Reading side-chain changes in a minibinder against P-II

The target is the bacterial nitrogen regulatory protein P-II: MPKLVHIFHRFEFKEAVEAILDRQGIDSFVRLPMAEGRDKDGKHHGSQVFPGNMSLVQALVEDERVEDLLEELRRFKQSRPAHEHLRVAVVAVERTL

The starting minibinder is: SNGELAEEAKQRFLNFMNAELEFYRDDLIEAGMDEKKAKEIVKELKKLVKENPDDPELIDKVVELQAKNAPGVQFDGAILDIAKEMQEKFLQAQ

The predicted pose of the binder on its target:
């Protein structure tokens, strides 16, 4: 049974996140641009004054690929301070088509 | 077609490099570099990438130029691994 992996990322990480998915053999995903949210640093909104759009990537990932994907995402998150606003959640899937 | 795949891979590589070099400019400023100097270094790095996307030694040359200009502010290995893989995909699609 695959896992549903959620990747919250800044818009500027688009190519890096897609490249990581490609490197891990994950060839399909959905990205929701312009997501809004809140974390310990406050609310994140796209605006003309403070441009900083969030995106959400959703991917169904084969269970055997999840740990390697998380490891590479963690390396990217830790590779510079600006990348630490990358968040990843793995959700069990009960049924899928 | 092969031509469309190669152009797409090239643009993804260039977009990735541009984004990471913009963040690198911020890293330089955070480390204490004068903003004008940081912009000049990053402009030079971007020029190297834009003018030589199909040079298989490009990423090594980027690191070499970075080390000359700002030896204390290095690209992380995770970033370099992605850069090399994306360039290899472009080169293979040609």
């Amino acid at each position: 049974m695959p896992k549903l992996v959620h990747i919250f990322h800044r818009f500027e990480f688009k190519e890096a996140v897609e490249a990581i998915l490609d490197r891990q053999g994950i060839d399909s995903f959905v990205r929701l641009p312009m997501a809004e949210g809140r974390d310990k640093d406050g609310k994140h909104h796209g605006s003309q004054v403070f441009p900083g759009n969030m995106s959400l990537v959703q991917a169904l990932v084969e269970d055997e690929r999840v740990e390697d994907l998380l490891e590479e995402l963690r390396r990217f998150k830790q590779s510079r301070p600006a990348h630490e606003h990358l968040r990843v959640a793995v959700v069990a899937v009960e049924r899928t088509l | 077609s092969n031509g469309e795949l190669a152009e797409e891979a090239k643009q993804r590589f260039l977009n990735f490099m541009n984004a990471e070099l913009e963040f690198y400019r911020d890293d330089l400023i955070e480390a204490g570099m004068d903003e004008k100097k940081a912009k000049e270094i990053v402009k030079e790095l971007k020029k190297l990438v834009k003018e030589n996307p199909d040079d298989p030694e490009l990423i090594d040359k980027v690191v070499e130029l970075q080390a000359k200009n700002a030896p204390g502010v290095q690209f992380d290995g995770a970033i370099l691994d992605i850069a090399k893989e994306m360039q290899e995909k472009f080169l293979q699609a040609q």

All structures here are computed, and every effect on binding comes from a calculated interface score rather than a measurement.

What happens if the binder takes the replacement D27→Q? Computed binding goes down sharply. In the starting design, D27 on the first helix lies against the target's R80 and forms a salt bridge with it. Glutamine can hydrogen-bond but has no charge, and the candidate cannot be placed confidently, which suggests that the charge pairing matters.

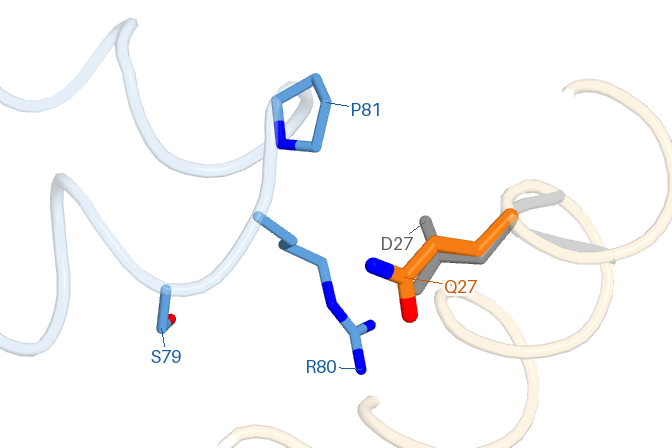
D27→Q is overlaid on the earlier pose near target S79, R80 and P81, with the old side chain gray, the new one orange and target residues blue. These views use one predicted model apiece and draw its polar contacts as dashes; the text counts only contacts that most of the models share.

How does D81→E, on the binder's fourth helix, compare? It scores about level with the starting design, which remains the incumbent. Aspartate pairs with the target's R75, and the longer glutamate also reaches target R23. Binder D27 meanwhile stops packing against target R80, so gain and loss may cancel.

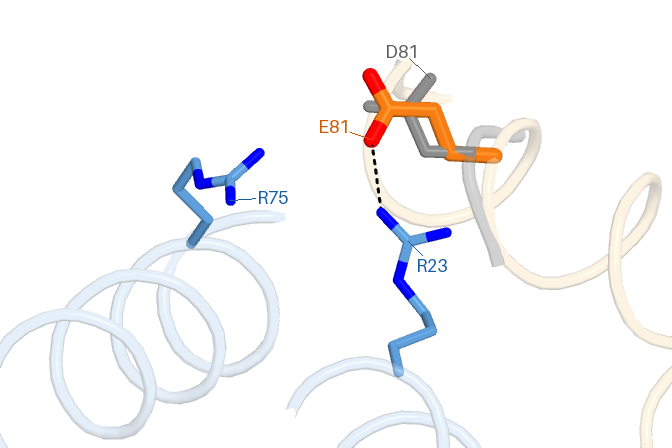
D81→E with target R23 and R75.

What about D76→Y, in a binder loop? This replacement is expected to hurt. Aspartate rests against the target's S79, whereas tyrosine hydrogen-bonds to that residue's backbone and packs on both it and R80. However, binder E20 loses its backbone hydrogen bond to target R80, binder D27 its packing there, and binder I79 its contact with target S79. The ring seems to make its contacts at its neighbours' expense.

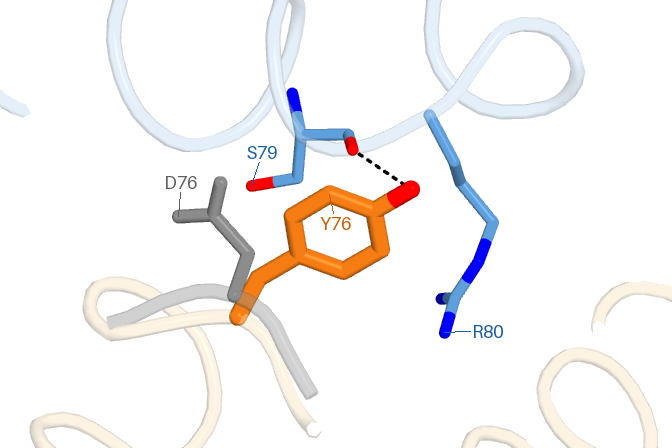
D76→Y with target S79 and R80.

Back on the binder's first helix, what does N15→K do? The candidate is far inferior by the score. Asparagine sits against the target's E15, so a positive lysine might seem a natural partner, yet no dependable binding arrangement emerges. Perhaps the long side chain fits poorly, but the contacts do not settle the cause.

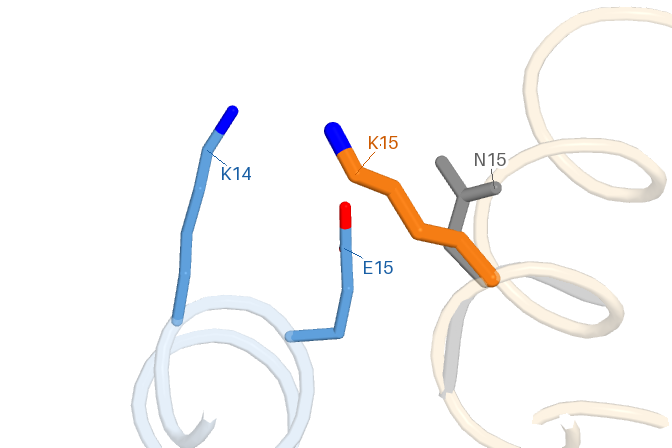
N15→K, overlaid on the earlier pose, with target K14 and E15.

And I79→Y, on the binder's fourth helix? Computed binding drops steeply. Isoleucine nestles against the target's S79 and H83, and with tyrosine the model loses confidence in the complex. A long, rigid ring may not fit where a compact, branched side chain does.

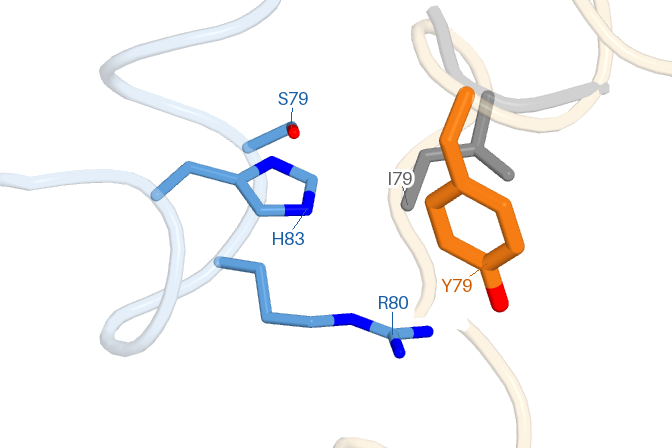
I79→Y with target S79, R80 and H83.

How does the binder fare with R12→I? The change is expected to hurt badly. This first-helix arginine lies along the target's E15 and forms salt bridges with its E18 and D22. Isoleucine has neither the reach nor the charge for that acidic patch, a likely reason why its placement is uncertain.

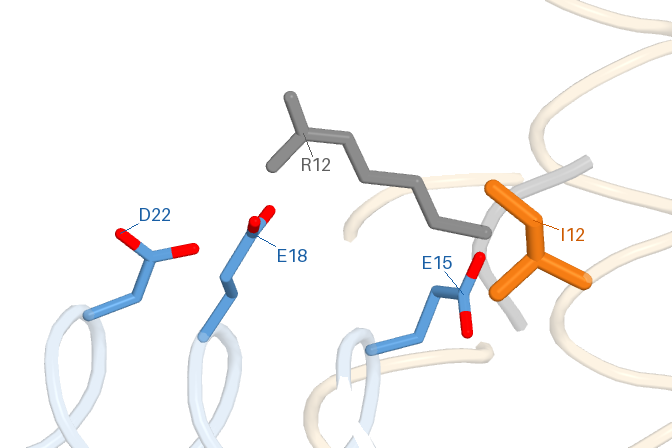
R12→I with target E15, E18 and D22.

What comes of A19→V, on the same binder helix? Computed binding goes up by a large margin, and this candidate becomes the incumbent. Alanine only grazes the target's E12, while valine packs against both E12 and F13. Binder F23 gives up contact with target R10 and E12, and binder D27 its packing on target R80. The extra nonpolar bulk presumably fills a gap worth more than those losses.

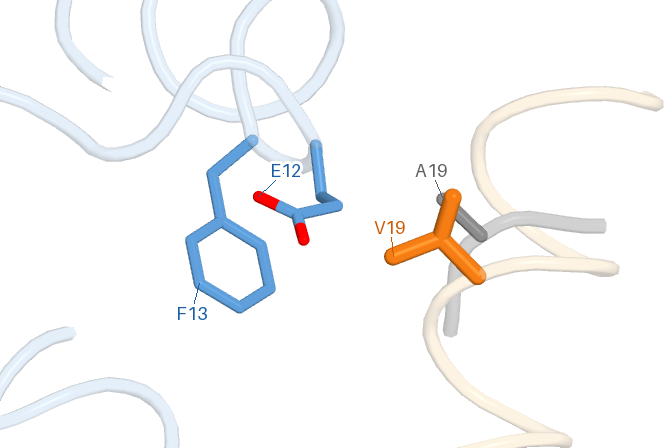
A19→V with target E12 and F13.

With valine in place, what does the binder's Y24→E bring? It is superior by the score, and it too is carried forward. The first-helix tyrosine hardly reaches the target's R80, but glutamate forms a salt bridge with it. Joining binder E20 and D27 around that arginine, the new acid apparently turns a marginal position into a useful one.

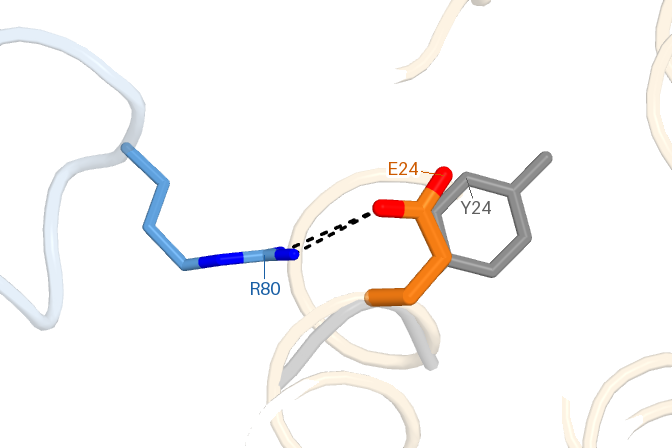
Y24→E with target R80.

What is the effect of A78→I, on the binder's fourth helix? The score hardly moves, and the incumbent stays. Alanine touches the target's R75, and isoleucine extends the contact to its E72 and F76. There is room for a larger nonpolar group, but the added contact brings no predicted benefit.

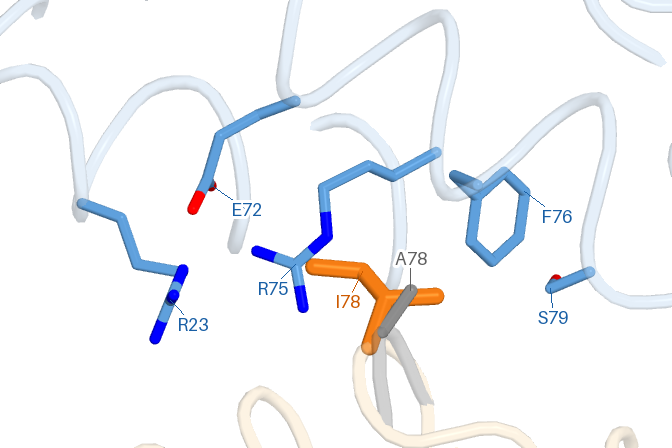
A78→I with target R23, E72, R75, F76 and S79.

Returning to the binder's loop, what about D76→A? Computed binding holds steady, so aspartate is kept. Alanine rests on the target's S79 just as aspartate does. The charge therefore looks dispensable, and tyrosine's earlier trouble more likely comes from its size.

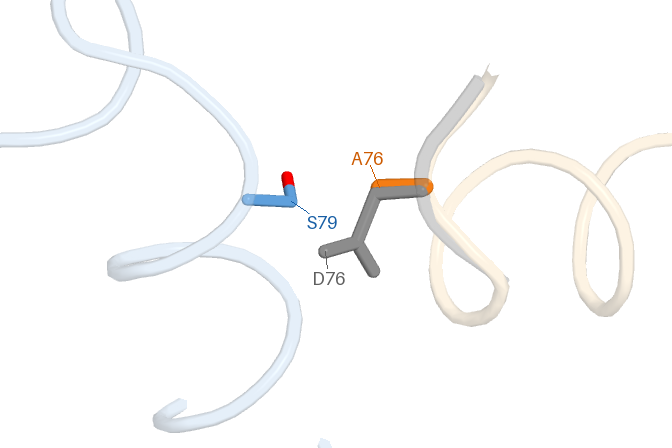
D76→A with target S79.

Where does V19→M leave the binder? It is about even with the incumbent, which keeps its valine. Methionine holds the contact with the target's E12 but misses F13, while binder F23 regains target R10 and E12. The two neighbours seem able to share this surface in more than one way.

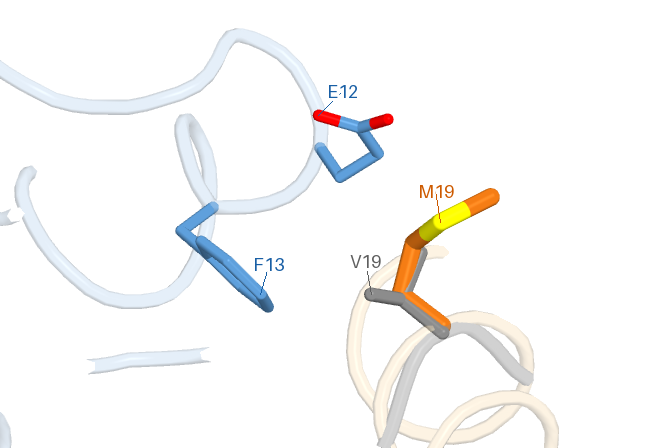
V19→M with target E12 and F13.

What follows from K50→E, on the binder's second helix? No real change is expected, and the replacement is not adopted. Neither lysine nor glutamate keeps up any contact with the target, which probably explains why even a charge reversal passes unnoticed.

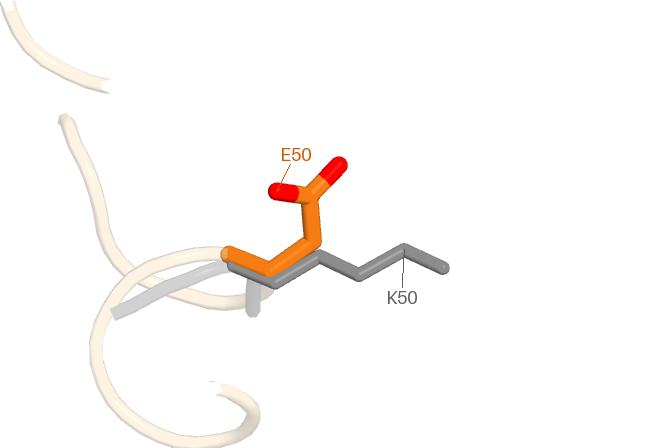
K50→E, with no target residue near enough to draw.

How does D81→E behave now that the binder carries V19 and E24? Again it ties with the incumbent and is left aside. Glutamate keeps aspartate's salt bridge to the target's R75 and adds one to its R23, but also approaches the negative target E72. Repulsion may offset the added attraction here.

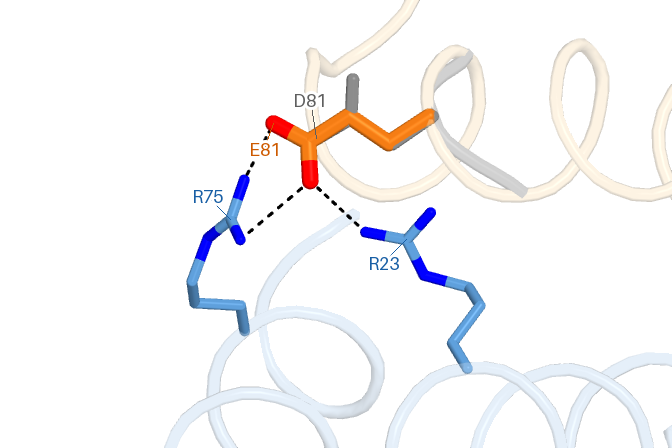
D81→E with target R23 and R75.

What if the binder's first helix takes F23→W? The candidate is much inferior by the score. Phenylalanine fits among the target's F13, R80 and A82, with a backbone hydrogen bond to R80 as well. Tryptophan yields no trustworthy complex, so its larger double ring may be too much for this niche.

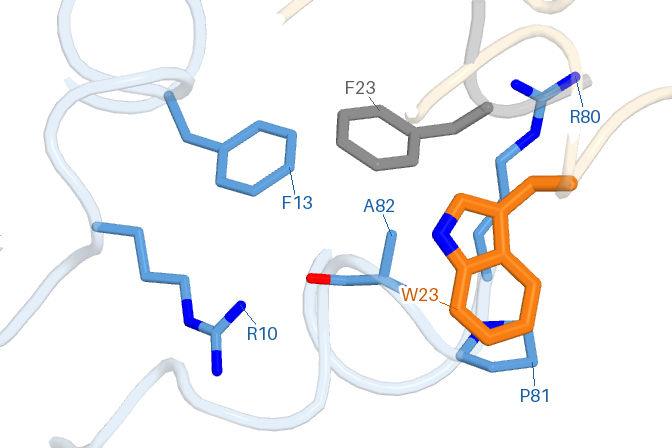
F23→W with target R10, F13, R80, P81 and A82.

And A78→D, on the binder's fourth helix? Computed binding goes down heavily, with no convincing placement on the target. Alanine's partner is the target's R75, which might seem to invite an acid. But isoleucine here also touches target E72 and F76, so aspartate may be pressing its charge against another acid and a nonpolar ring.

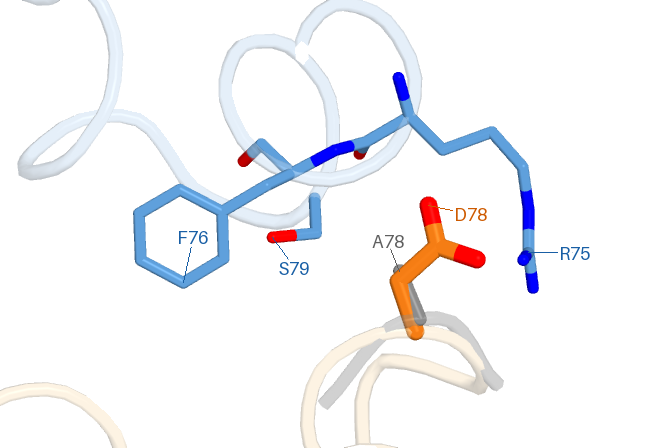
A78→D, overlaid on the earlier pose, with target R75, F76 and S79.

What does E20→D do on the binder's first helix? The predicted result is much the same, and glutamate stays. The shorter aspartate keeps the salt bridge to the target's R80 but loses the hydrogen bonds to its backbone and to target H83. Binder F23 also lets go of target R80, and binder E85 loses its salt bridge to target R23. In exchange, binder I79 meets target R80 and binder I82 meets target A16, which may make up the difference.

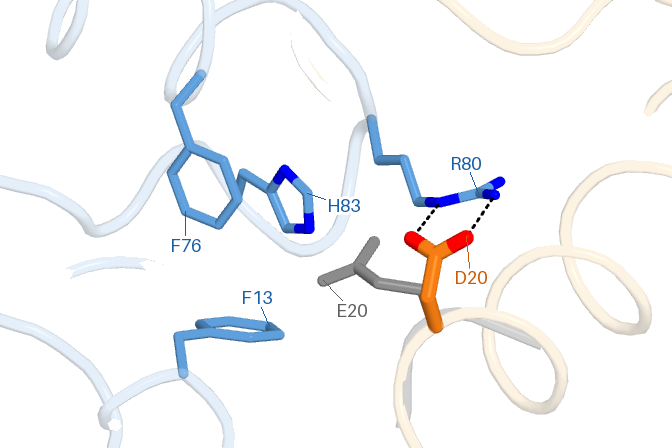
E20→D with target F13, F76, R80 and H83.

How about K43→A, on the binder's second helix? Computed binding is essentially unchanged, and so is the incumbent. Neither residue has a lasting contact with the target, so the trimmed side chain has little to lose.

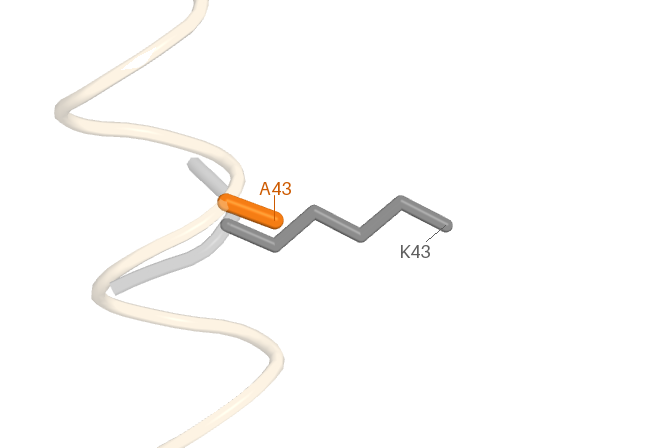
K43→A, with no target residue near enough to draw.

What does the binder make of I79→T? This replacement is expected to hurt greatly, and the complex is no longer predicted with confidence. Threonine is branched like isoleucine but smaller and polar, and may fail to cover the target's S79 and H83. Together with the tyrosine result, this suggests that both size and nonpolar character count.

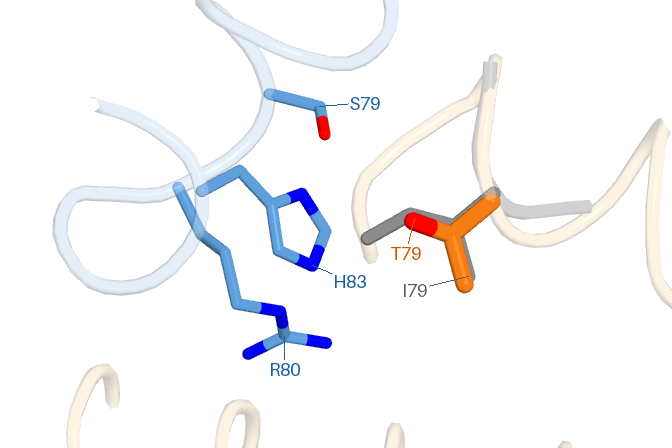
I79→T, overlaid on the earlier pose, with target S79, R80 and H83.

What happens with I82→L, on the binder's fourth helix? The score is comparable, so isoleucine remains. Both side chains pack against the target's I20 and F76; leucine adds target A19, and binder F23 picks up target R10. This hydrophobic patch appears to accept either shape.

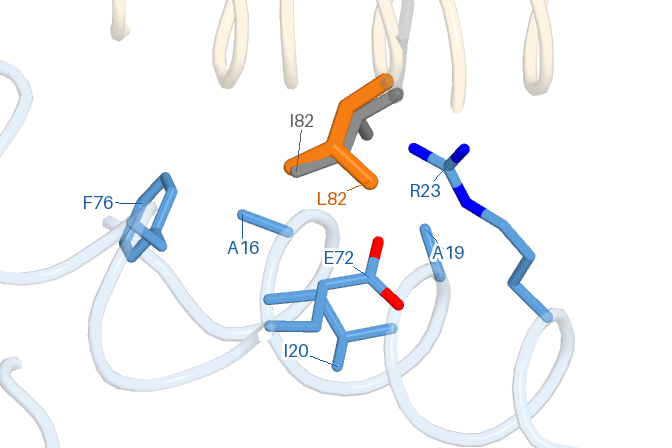
I82→L with target A16, A19, I20, R23, E72 and F76.

The best design overall carries A19→V + Y24→E. It is far superior to the start by the score, and its interface is confidently predicted.

Its sequence is: SNGELAEEAKQRFLNFMNVELEFERDDLIEAGMDEKKAKEIVKELKKLVKENPDDPELIDKVVELQAKNAPGVQFDGAILDIAKEMQEKFLQAQ

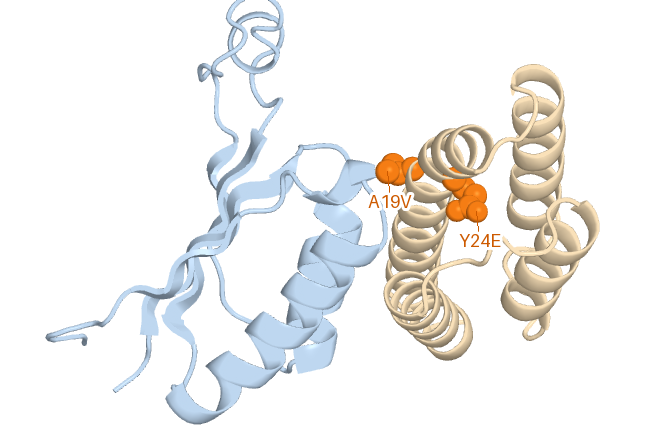
The whole final complex, with the target pale blue, the binder pale orange and the side chains that differ from the start as orange spheres.

What, then, does this target want? The predictions favor a binder that presents its first and fourth helices, with acids at binder positions 20, 24 and 27 around the target's R80 and an arginine at binder position 12 facing target E15 and E18. Binder D81 pairs with target R75, and glutamate serves equally well. Binder E85 and K89 pair with target R23 and D22, though neither is varied here.

Among these charges, the predictions favor closely fitted nonpolar groups on the binder: valine or methionine at 19 by target E12 and F13, phenylalanine at 23 among target F13, R80 and A82, isoleucine at 79 against target S79 and H83, and isoleucine or leucine at 82 on target I20 and F76. Binder F16 and M86, also untested, cover target A16 and A19. Binder position 76 does best with a small residue, and 78 with a nonpolar one.

On the binder, the predictions argue against removing the charge at 12 or 27, introducing larger rings at 23, 76 or 79, and placing threonine at 79. They also disfavor lysine at 15 and aspartate at 78, even though each has an opposite charge nearby. Extra contacts alone do not ensure better computed binding, and the changes tried away from the interface leave it where it is.